Substitutions in a nanobody designed against a GIY-YIG protein

The target is a GIY-YIG domain-containing protein from Pseudomonadota.

Target sequence, possibly a single domain: MAFWTYMLKCADGHFYVGHSDNLEARVAAHQSGTIGGYTHCRRPVVLVWSEYFSKREEAIAAERQIKGWSRAKKRALIDGDWGLISRLARSRS

Starting nanobody, numbered sequentially rather than by an antibody scheme: QVQLQESGGGLVQAGGSLRLSCAASGSIFSLLNMGWYRQAPGKEREFVAAITIIGNTRYADSVKGRFTISRDNAKNTVYLQMNSLKPEDTAVYYCAVFSVLSERFLYWGQGTQVTVSS

Predicted structure:
């Protein structure tokens, strides 16, 4: 079963971080306004980053970690961490 | 689970062009960060290009200005347009899904051979 951690860019430019076992439905719910809270009044929202995990606890842990990040670190996820991507290719992992 | 299949490789003269395609199975393609990597015999795997879900692109210095990565979410496909090919570009080219946080590739294709003759 797939679990996702994701980031939305809100209309005010701030980032929202969440997790879900059905990312497409969750993003649609944020966009339609059926989810209350932070994103409801900050629509439109746009999915700007997501990553897949095999376990729910991994997605929850990633969500907690990313919520504490600076805007610069969150933007690095959105833009793709160039150094990491290059290192992954070399490591064959 | 996502399955990836590369195509478009072959033999080409130096200075020529090829377009690689990577077809992905499943409805989640638009949610995936994608990359192209290559490996020549006896060498380590080398990053070539990446494209994020929002369309930001990055390239290895060795291919900047010659290669272009793009995606078509309606066709569940990522492309690598390779121009001005050199013998040094000879390798098996792999399409992959990457994860920054888990520091791993999540899915790999089987690869497609590109051979550039002088």
């Amino acid at each position: 079963m797939a679990f996702w951690t994701y980031m939305l860019k809100c209309a005010d430019g701030h980032f929202y971080v969440g997790h879900s076992d059905n990312l497409e439905a969750r993003v649609a719910a944020h966009q339609s306004g059926t989810i209350g809270g932070y994103t409801h009044c900050r629509r439109p929202v746009v999915l700007v980053w997501s990553e897949y995990f095999s376990k729910r606890e991994e997605a929850i842990a990633a969500e907690r970690q990313i919520k504490g990040w600076s805007r610069a670190k969150k933007r690095a996820l959105i833009d793709g961490d160039w150094g990491l991507i290059s290192r992954l290719a070399r490591s064959r992992s | 689970q996502v399955q990836l299949q590369e195509s478009g490789g072959g033999l080409v003269q130096a200075g020529g062009s090829l377009r690689l395609s990577c077809a992905a199975s499943g409805s989640i393609f638009s949610l995936l960060n994608m990359g192209w990597y290559r490996q020549a015999p006896g060498k380590e795997r080398e990053f070539v290009a990446a494209i994020t879900i929002i369309g930001n692109t990055r390239y290895a210095d060795s291919v900047k200005g010659r290669f272009t990565i793009s995606r078509d979410n309606a066709k569940n496909t990522v492309y690598l347009q390779m121009n001005s090919l050199k013998p040094e570009d000879t390798a098996v080219y792999y399409c992959a899904v990457f994860s920054v946080l888990s520091e791993r590739f999540l899915y790999w294709g089987q690869g497609t051979q590109v051979t550039v003759s002088s």

All structures and binding changes come from a prediction model's assessment of each mutant, not from measurement.

The first mutant, Y107W in CDR3, is predicted to boost binding and replaces the starting nanobody as the baseline. Tyrosine and tryptophan both rest against the target's Y52. With the partner unchanged, the likely advantage is that the larger indole ring covers it better.

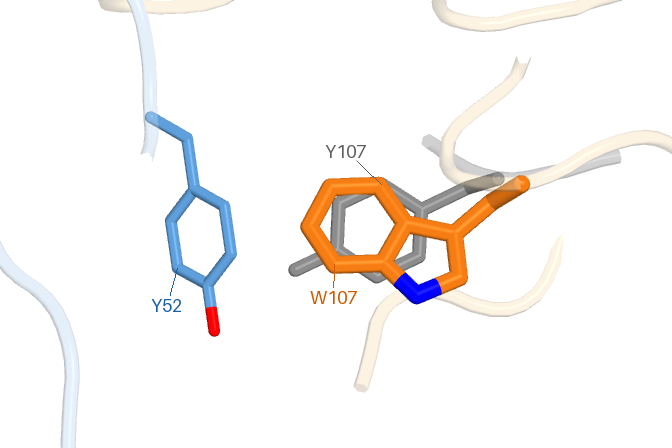
Y107W beside target Y52, with the old side chain in gray, the new one in orange and target residues in blue. The close-ups each come from a single predicted structure, whose polar contacts are dashed; the text goes by what most predictions agree on, which may be fewer bonds.

I53V, in CDR2, scores below the baseline and is dropped. Isoleucine lies across L47, V48 and W49 of a target strand, whereas valine only grazes target L47 and S50. The backbone hydrogen bond from binder V100 to target E51 also disappears. One carbon shorter, valine seems too small to fill the site.

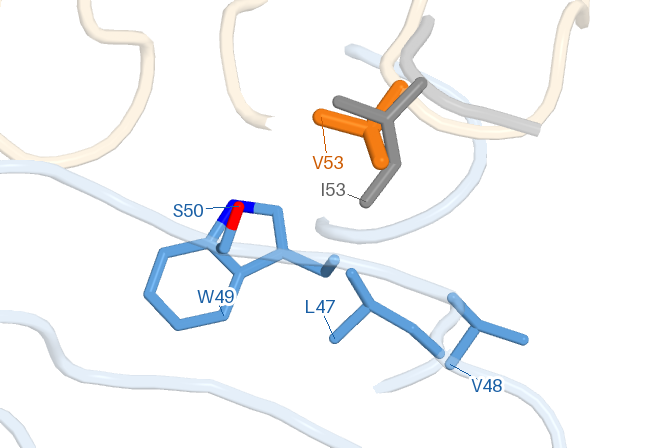
I53V with target L47, V48, W49 and S50.

At the same position, I53E gives a large predicted loss. Glutamate meets target W49 and hydrogen bonds to S50, but leaves L47 and V48. Binder L31 and N56 lose their hydrogen bonds to target S50 and D79, and binder L32 parts from target W4. The new polar contacts apparently cannot replace hydrophobic packing.

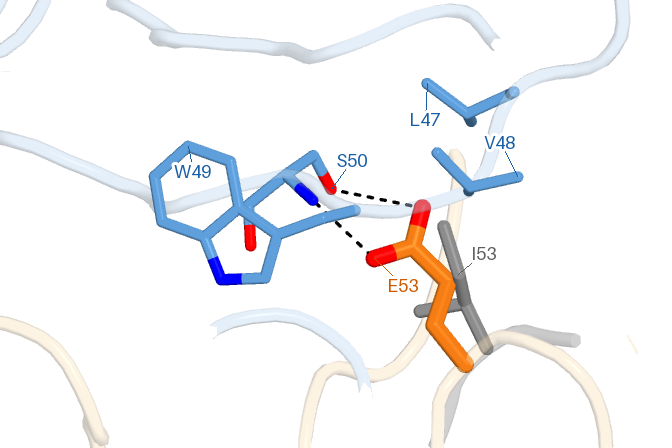
I53E against the target strand from L47 to S50.

T52S, also in CDR2, scores above the baseline and is carried forward. Threonine brushes target I78 and D79, and serine brushes only I78, while binder L101 gains contact with target A62. These small shifts do not clearly explain the result.

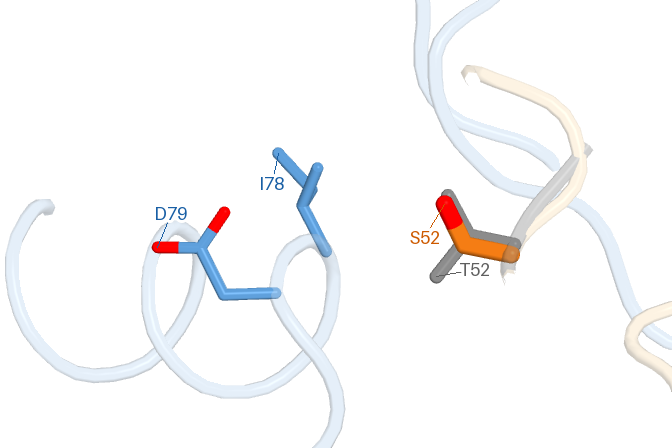
T52S near target I78 and D79.

Combining I54L in CDR2 with S102N in CDR3 is predicted to diminish binding. Position 54 still sits on target V48, and position 102 still skims target E51 and F53. The binder's framework picks up contacts with target S86 and R90, but binder N33 and N56 lose their hydrogen bonds to target S50 and D79. That exchange may be unfavorable, though neither substitution can be singled out.

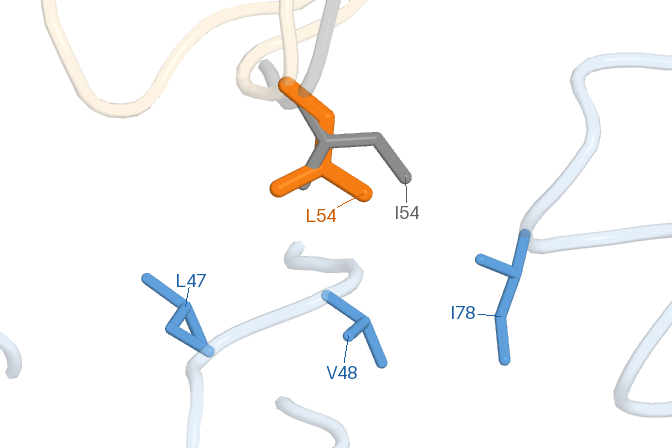
I54L with target L47, V48 and I78.

E103G, in CDR3, leaves predicted binding essentially unchanged and is not adopted. Neither glutamate nor glycine makes a lasting contact with the target, which fits the neutral result.

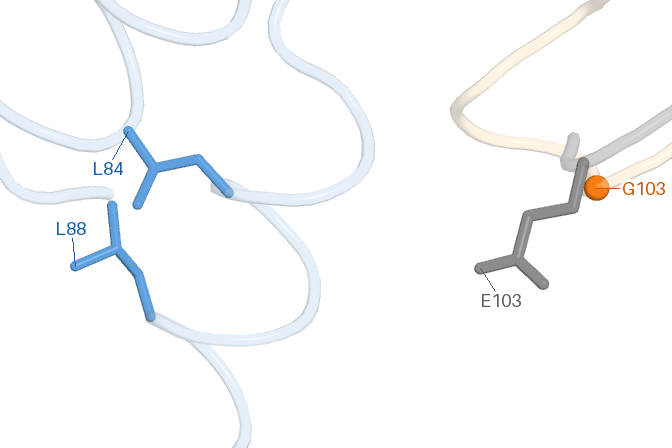
E103G with target L84 and L88.

The mutant carrying N33S in CDR1 and N56D in CDR2 scores far below the baseline. N33 hydrogen bonds to the backbone of target S50, and N56 to target D79, but neither replacement holds a contact. Several CDR3 contacts go as well. Serine may be too short, and aspartate may be repelled by D79, but their effects cannot be separated.

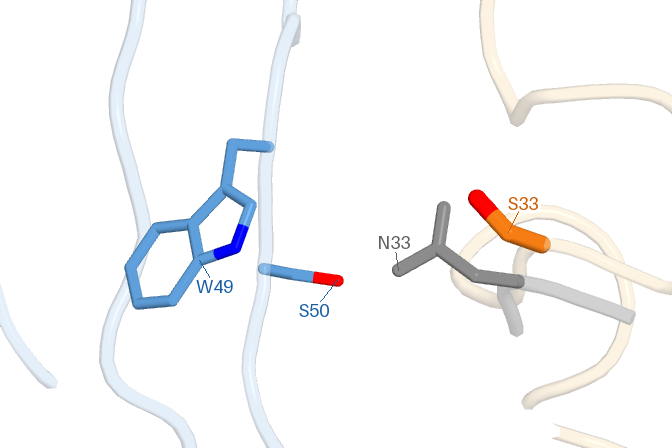
N33S beside target W49 and S50.

A large predicted loss follows from V100R in CDR3. Arginine keeps valine's backbone hydrogen bond to target E51 and its contact with target L77, but the neighboring binder residue L101 loses target F53 and A62. The long, charged side chain may disturb how the loop sits.

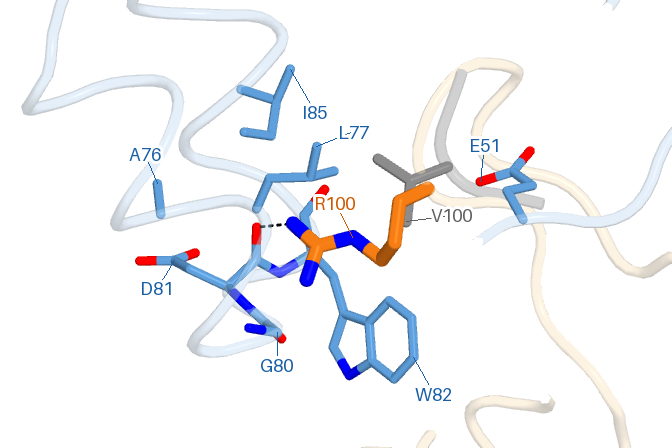
V100R among target E51, L77, G80, W82 and their neighbors.

L31E in CDR1, together with S52G, is predicted to diminish binding sharply. In the baseline, L31 nestles against target W4, L23 and E24 while its backbone bonds to target S50, and binder S52 only grazes target I78. The mutant cannot be placed reliably on the target, so its contacts are unknown. A carboxylate on a largely hydrophobic patch beside E24 is a plausible cause, although the flexibility of glycine could contribute.

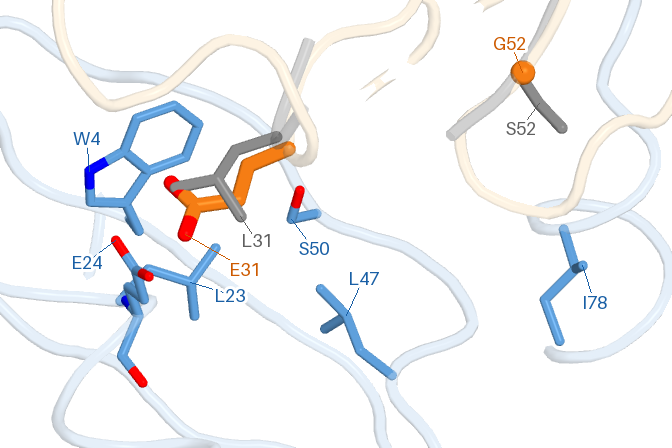
L31E and S52G with target W4, L23, E24, L47, S50 and I78.

L101E, in CDR3, scores far below the baseline. Leucine occupies a pocket formed by target W49, E51, F53, A62, I66 and W69. Glutamate keeps E51, A62 and I66 but loses the aromatic residues and the backbone hydrogen bond to E51. Burying a negative charge here, next to another glutamate, is probably costly.

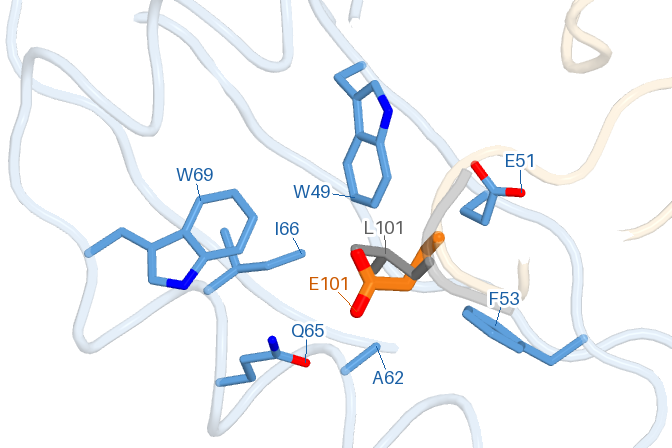
L101E with target W49, E51, F53, A62, I66 and W69.

L101D also brings a large predicted loss. No dependable bound arrangement emerges to compare with leucine's. Aspartate carries glutamate's charge on a shorter side chain, so the result supports the inference that this pocket disfavors acids.

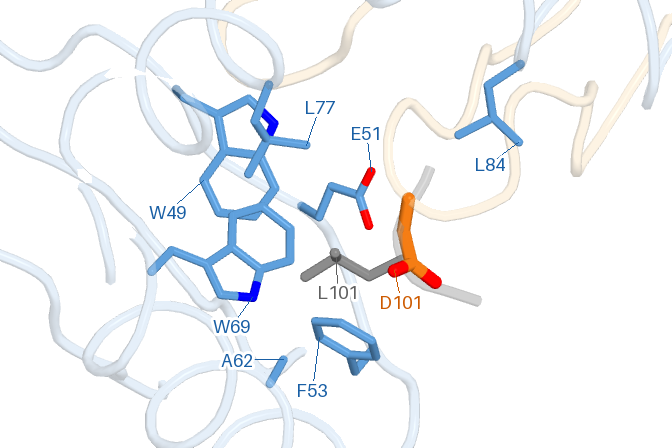
L101D laid onto the baseline's pose, with target W49, E51, F53, A62, W69, L77 and L84.

Pairing S99R with E103G in CDR3 gives a predicted gain, and both enter the baseline. Serine offers a hydrogen bond to target E51. Arginine forms a salt bridge with E51, lies along it and target F53, and hydrogen bonds to the backbone of target Y52. G103 merely brushes target W82. Nearby, binder V100 gains target G80, and binder L101 trades target F53 and A62 for L77. Because E103G alone is neutral, arginine is the likely source of the gain.

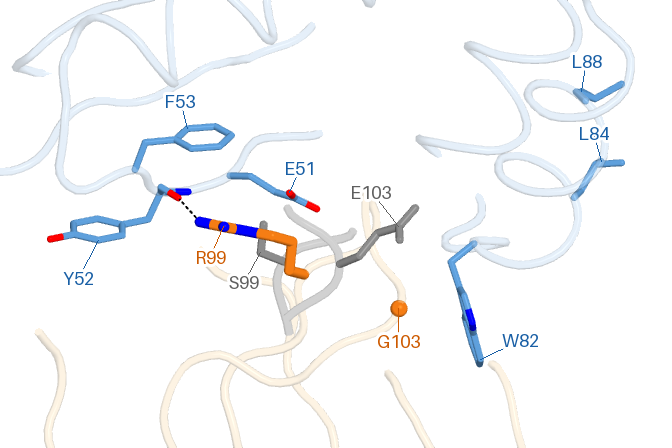
S99R and E103G with target E51, Y52, F53, W82, L84 and L88.

R99N scores below this new baseline. Asparagine still touches target E51 and bonds to the backbone of Y52, but the salt bridge and the contact with target F53 are gone. New binder contacts with target I85 and A89 do not compensate, suggesting that arginine's charge and reach matter.

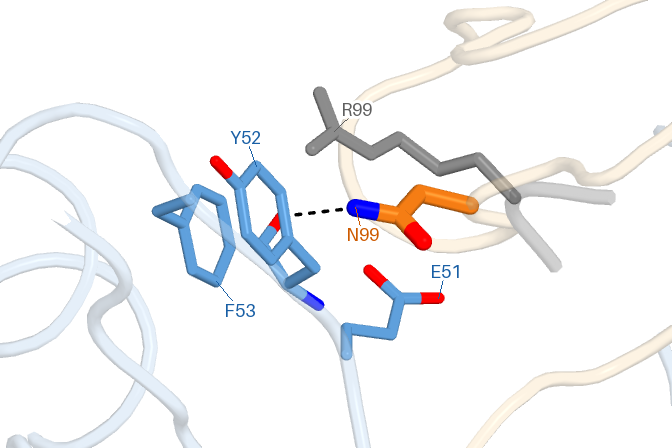
R99N beside target E51, Y52 and F53.

The CDR2 substitutions S52T and R58N together are predicted to boost binding, and both are kept. R58 leans on target G80 and forms a salt bridge with target D81, whereas N58 hydrogen bonds to the backbone of target D79 and G80. The restored T52 touches target I78, D79 and G80 only lightly. A short amide may suit this loop's backbone, but R58N is not tested alone, so the gain belongs to the pair.

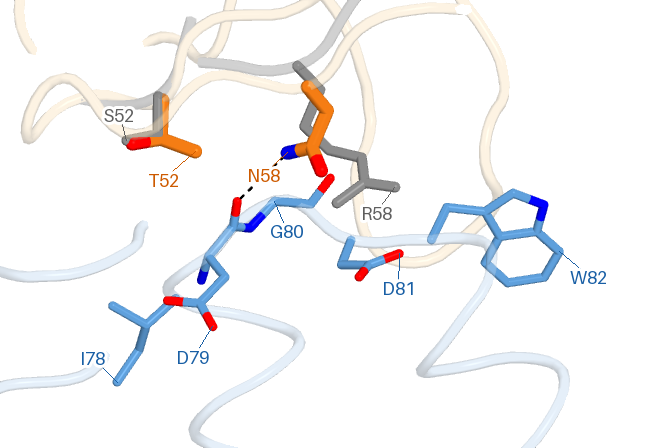
R58N and S52T along target residues I78 to W82.

The reversion W107Y produces a predicted loss. Either ring contacts target Y52, and with tyrosine binder Q1 reaches Y52 too, without making up the difference. The preference for tryptophan thus holds in a second background.

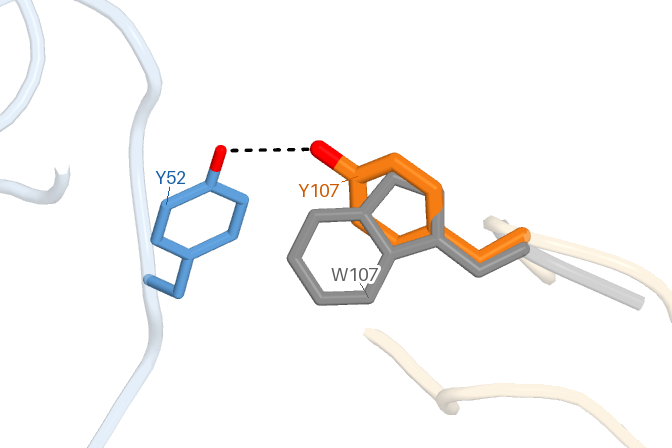
W107Y beside target Y52.

With L31Y and R99N, the nanobody scores below the baseline. Tyrosine retains leucine's contacts and adds target E24 and L47, while asparagine again gives up target F53 and the salt bridge to E51. Since R99N alone is unfavorable in an earlier background, it could account for the loss, leaving the effect of L31Y uncertain.

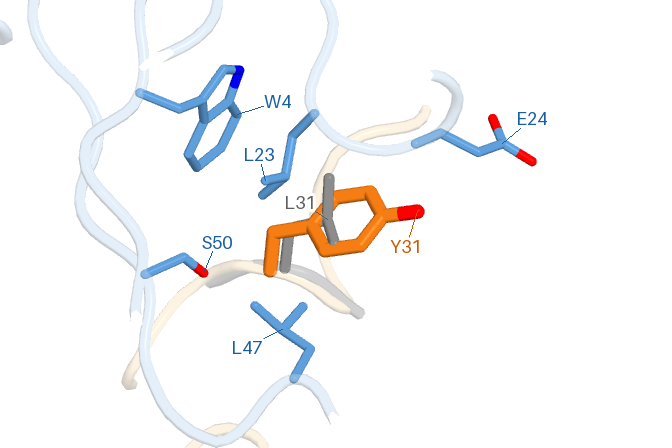
L31Y with target W4, L23, E24, L47 and S50.

V100L is predicted to diminish binding. The backbone hydrogen bond to target E51 and the contact with target G80 survive, but contact with target L77 does not. Both leucine and arginine are larger than valine, which suggests that room at position 100 is limited.

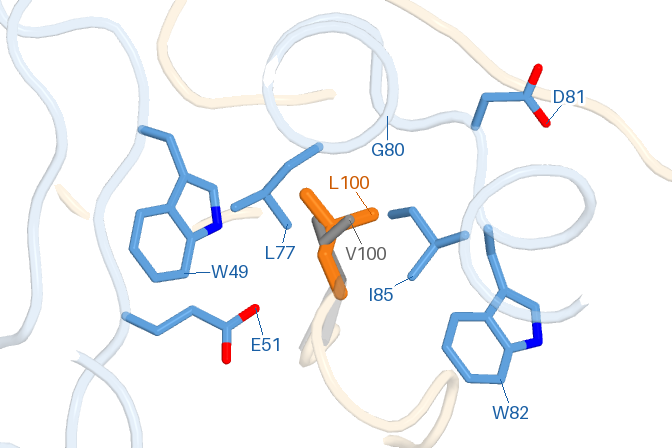
V100L among target W49, E51, L77, G80 and W82.

I53R combined with G103Y gives a large predicted loss. Arginine stays on target L47 and W49 and bonds to the L47 backbone, but releases V48. Tyrosine settles against target W82, which glycine only brushes. Elsewhere, binder N58 loses its bond to target D79, and binder R99 its salt bridge to target E51. The result fits a dislike of charge at position 53, although tyrosine may share the blame.

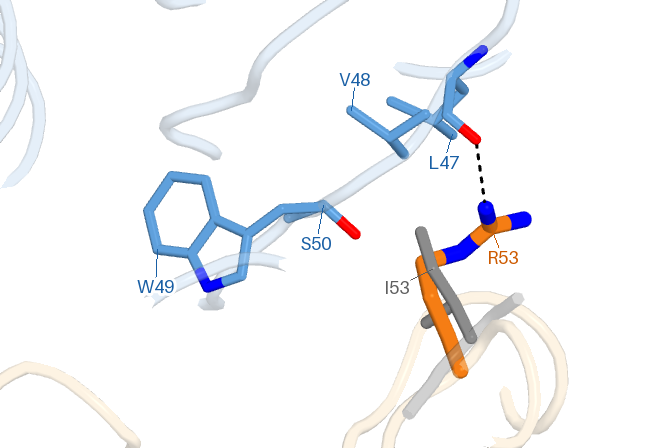
I53R with target L47, V48, W49 and S50.

The mutant with S27V in CDR1 and N58Y scores far below the baseline. Position 27 loses its faint contact with target E24, and binder I28 shifts from target W4 to E24. Tyrosine rests on target D81 but lacks asparagine's hydrogen bonds to the backbone of D79 and G80. Losing those bonds is a plausible cause, though the substitutions are not tested separately.

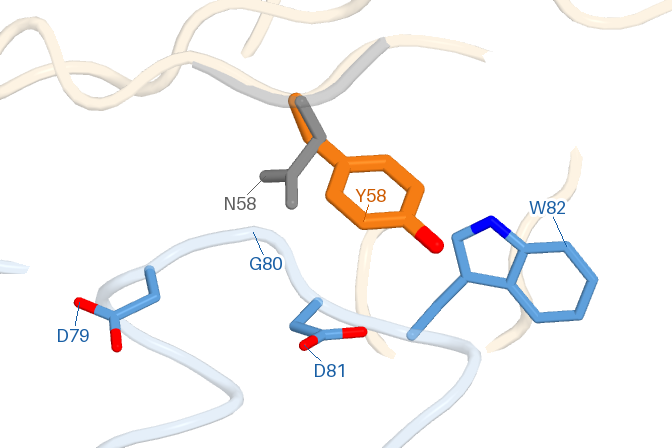
N58Y beside target D79, G80, D81 and W82.

The best design overall carries R58N, S99R, E103G and Y107W, with position 52 back at threonine. It scores far above the starting nanobody, and its interface is predicted with confidence.

Final sequence: QVQLQESGGGLVQAGGSLRLSCAASGSIFSLLNMGWYRQAPGKEREFVAAITIIGNTNYADSVKGRFTISRDNAKNTVYLQMNSLKPEDTAVYYCAVFRVLSGRFLWWGQGTQVTVSS

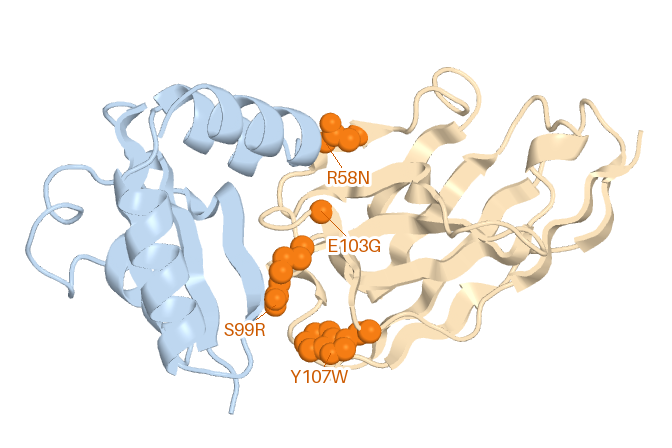
The final complex, with the target in pale blue, the binder in pale orange and the side chains that differ from the start as orange spheres.

The predictions favor a binder that combines hydrophobic packing with hydrogen bonds along the target strand from L47 to F53. In CDR1, I28, L31 and L32 gather around target W4, while N33 and the backbone of L31 bond to target S50. In CDR2, isoleucine at 53 covers target L47 to W49, I54 rests on target V48, and neutral amides at 56 and 58 meet the target backbone from I78 to G80.

In CDR3, the predictions favor arginine at 99 to pair with target E51, a compact valine at 100 against target L77, leucine at 101 in the pocket lined by target W49, I66, W69 and L77, and tryptophan at 107 against target Y52. They disfavor acidic side chains at 53 and 101, shortening position 53 to valine, and enlarging position 100. On the weaker evidence of paired substitutions, they also argue against an acid at 31 or 56, serine at 33, arginine at 53 and tyrosine at 58.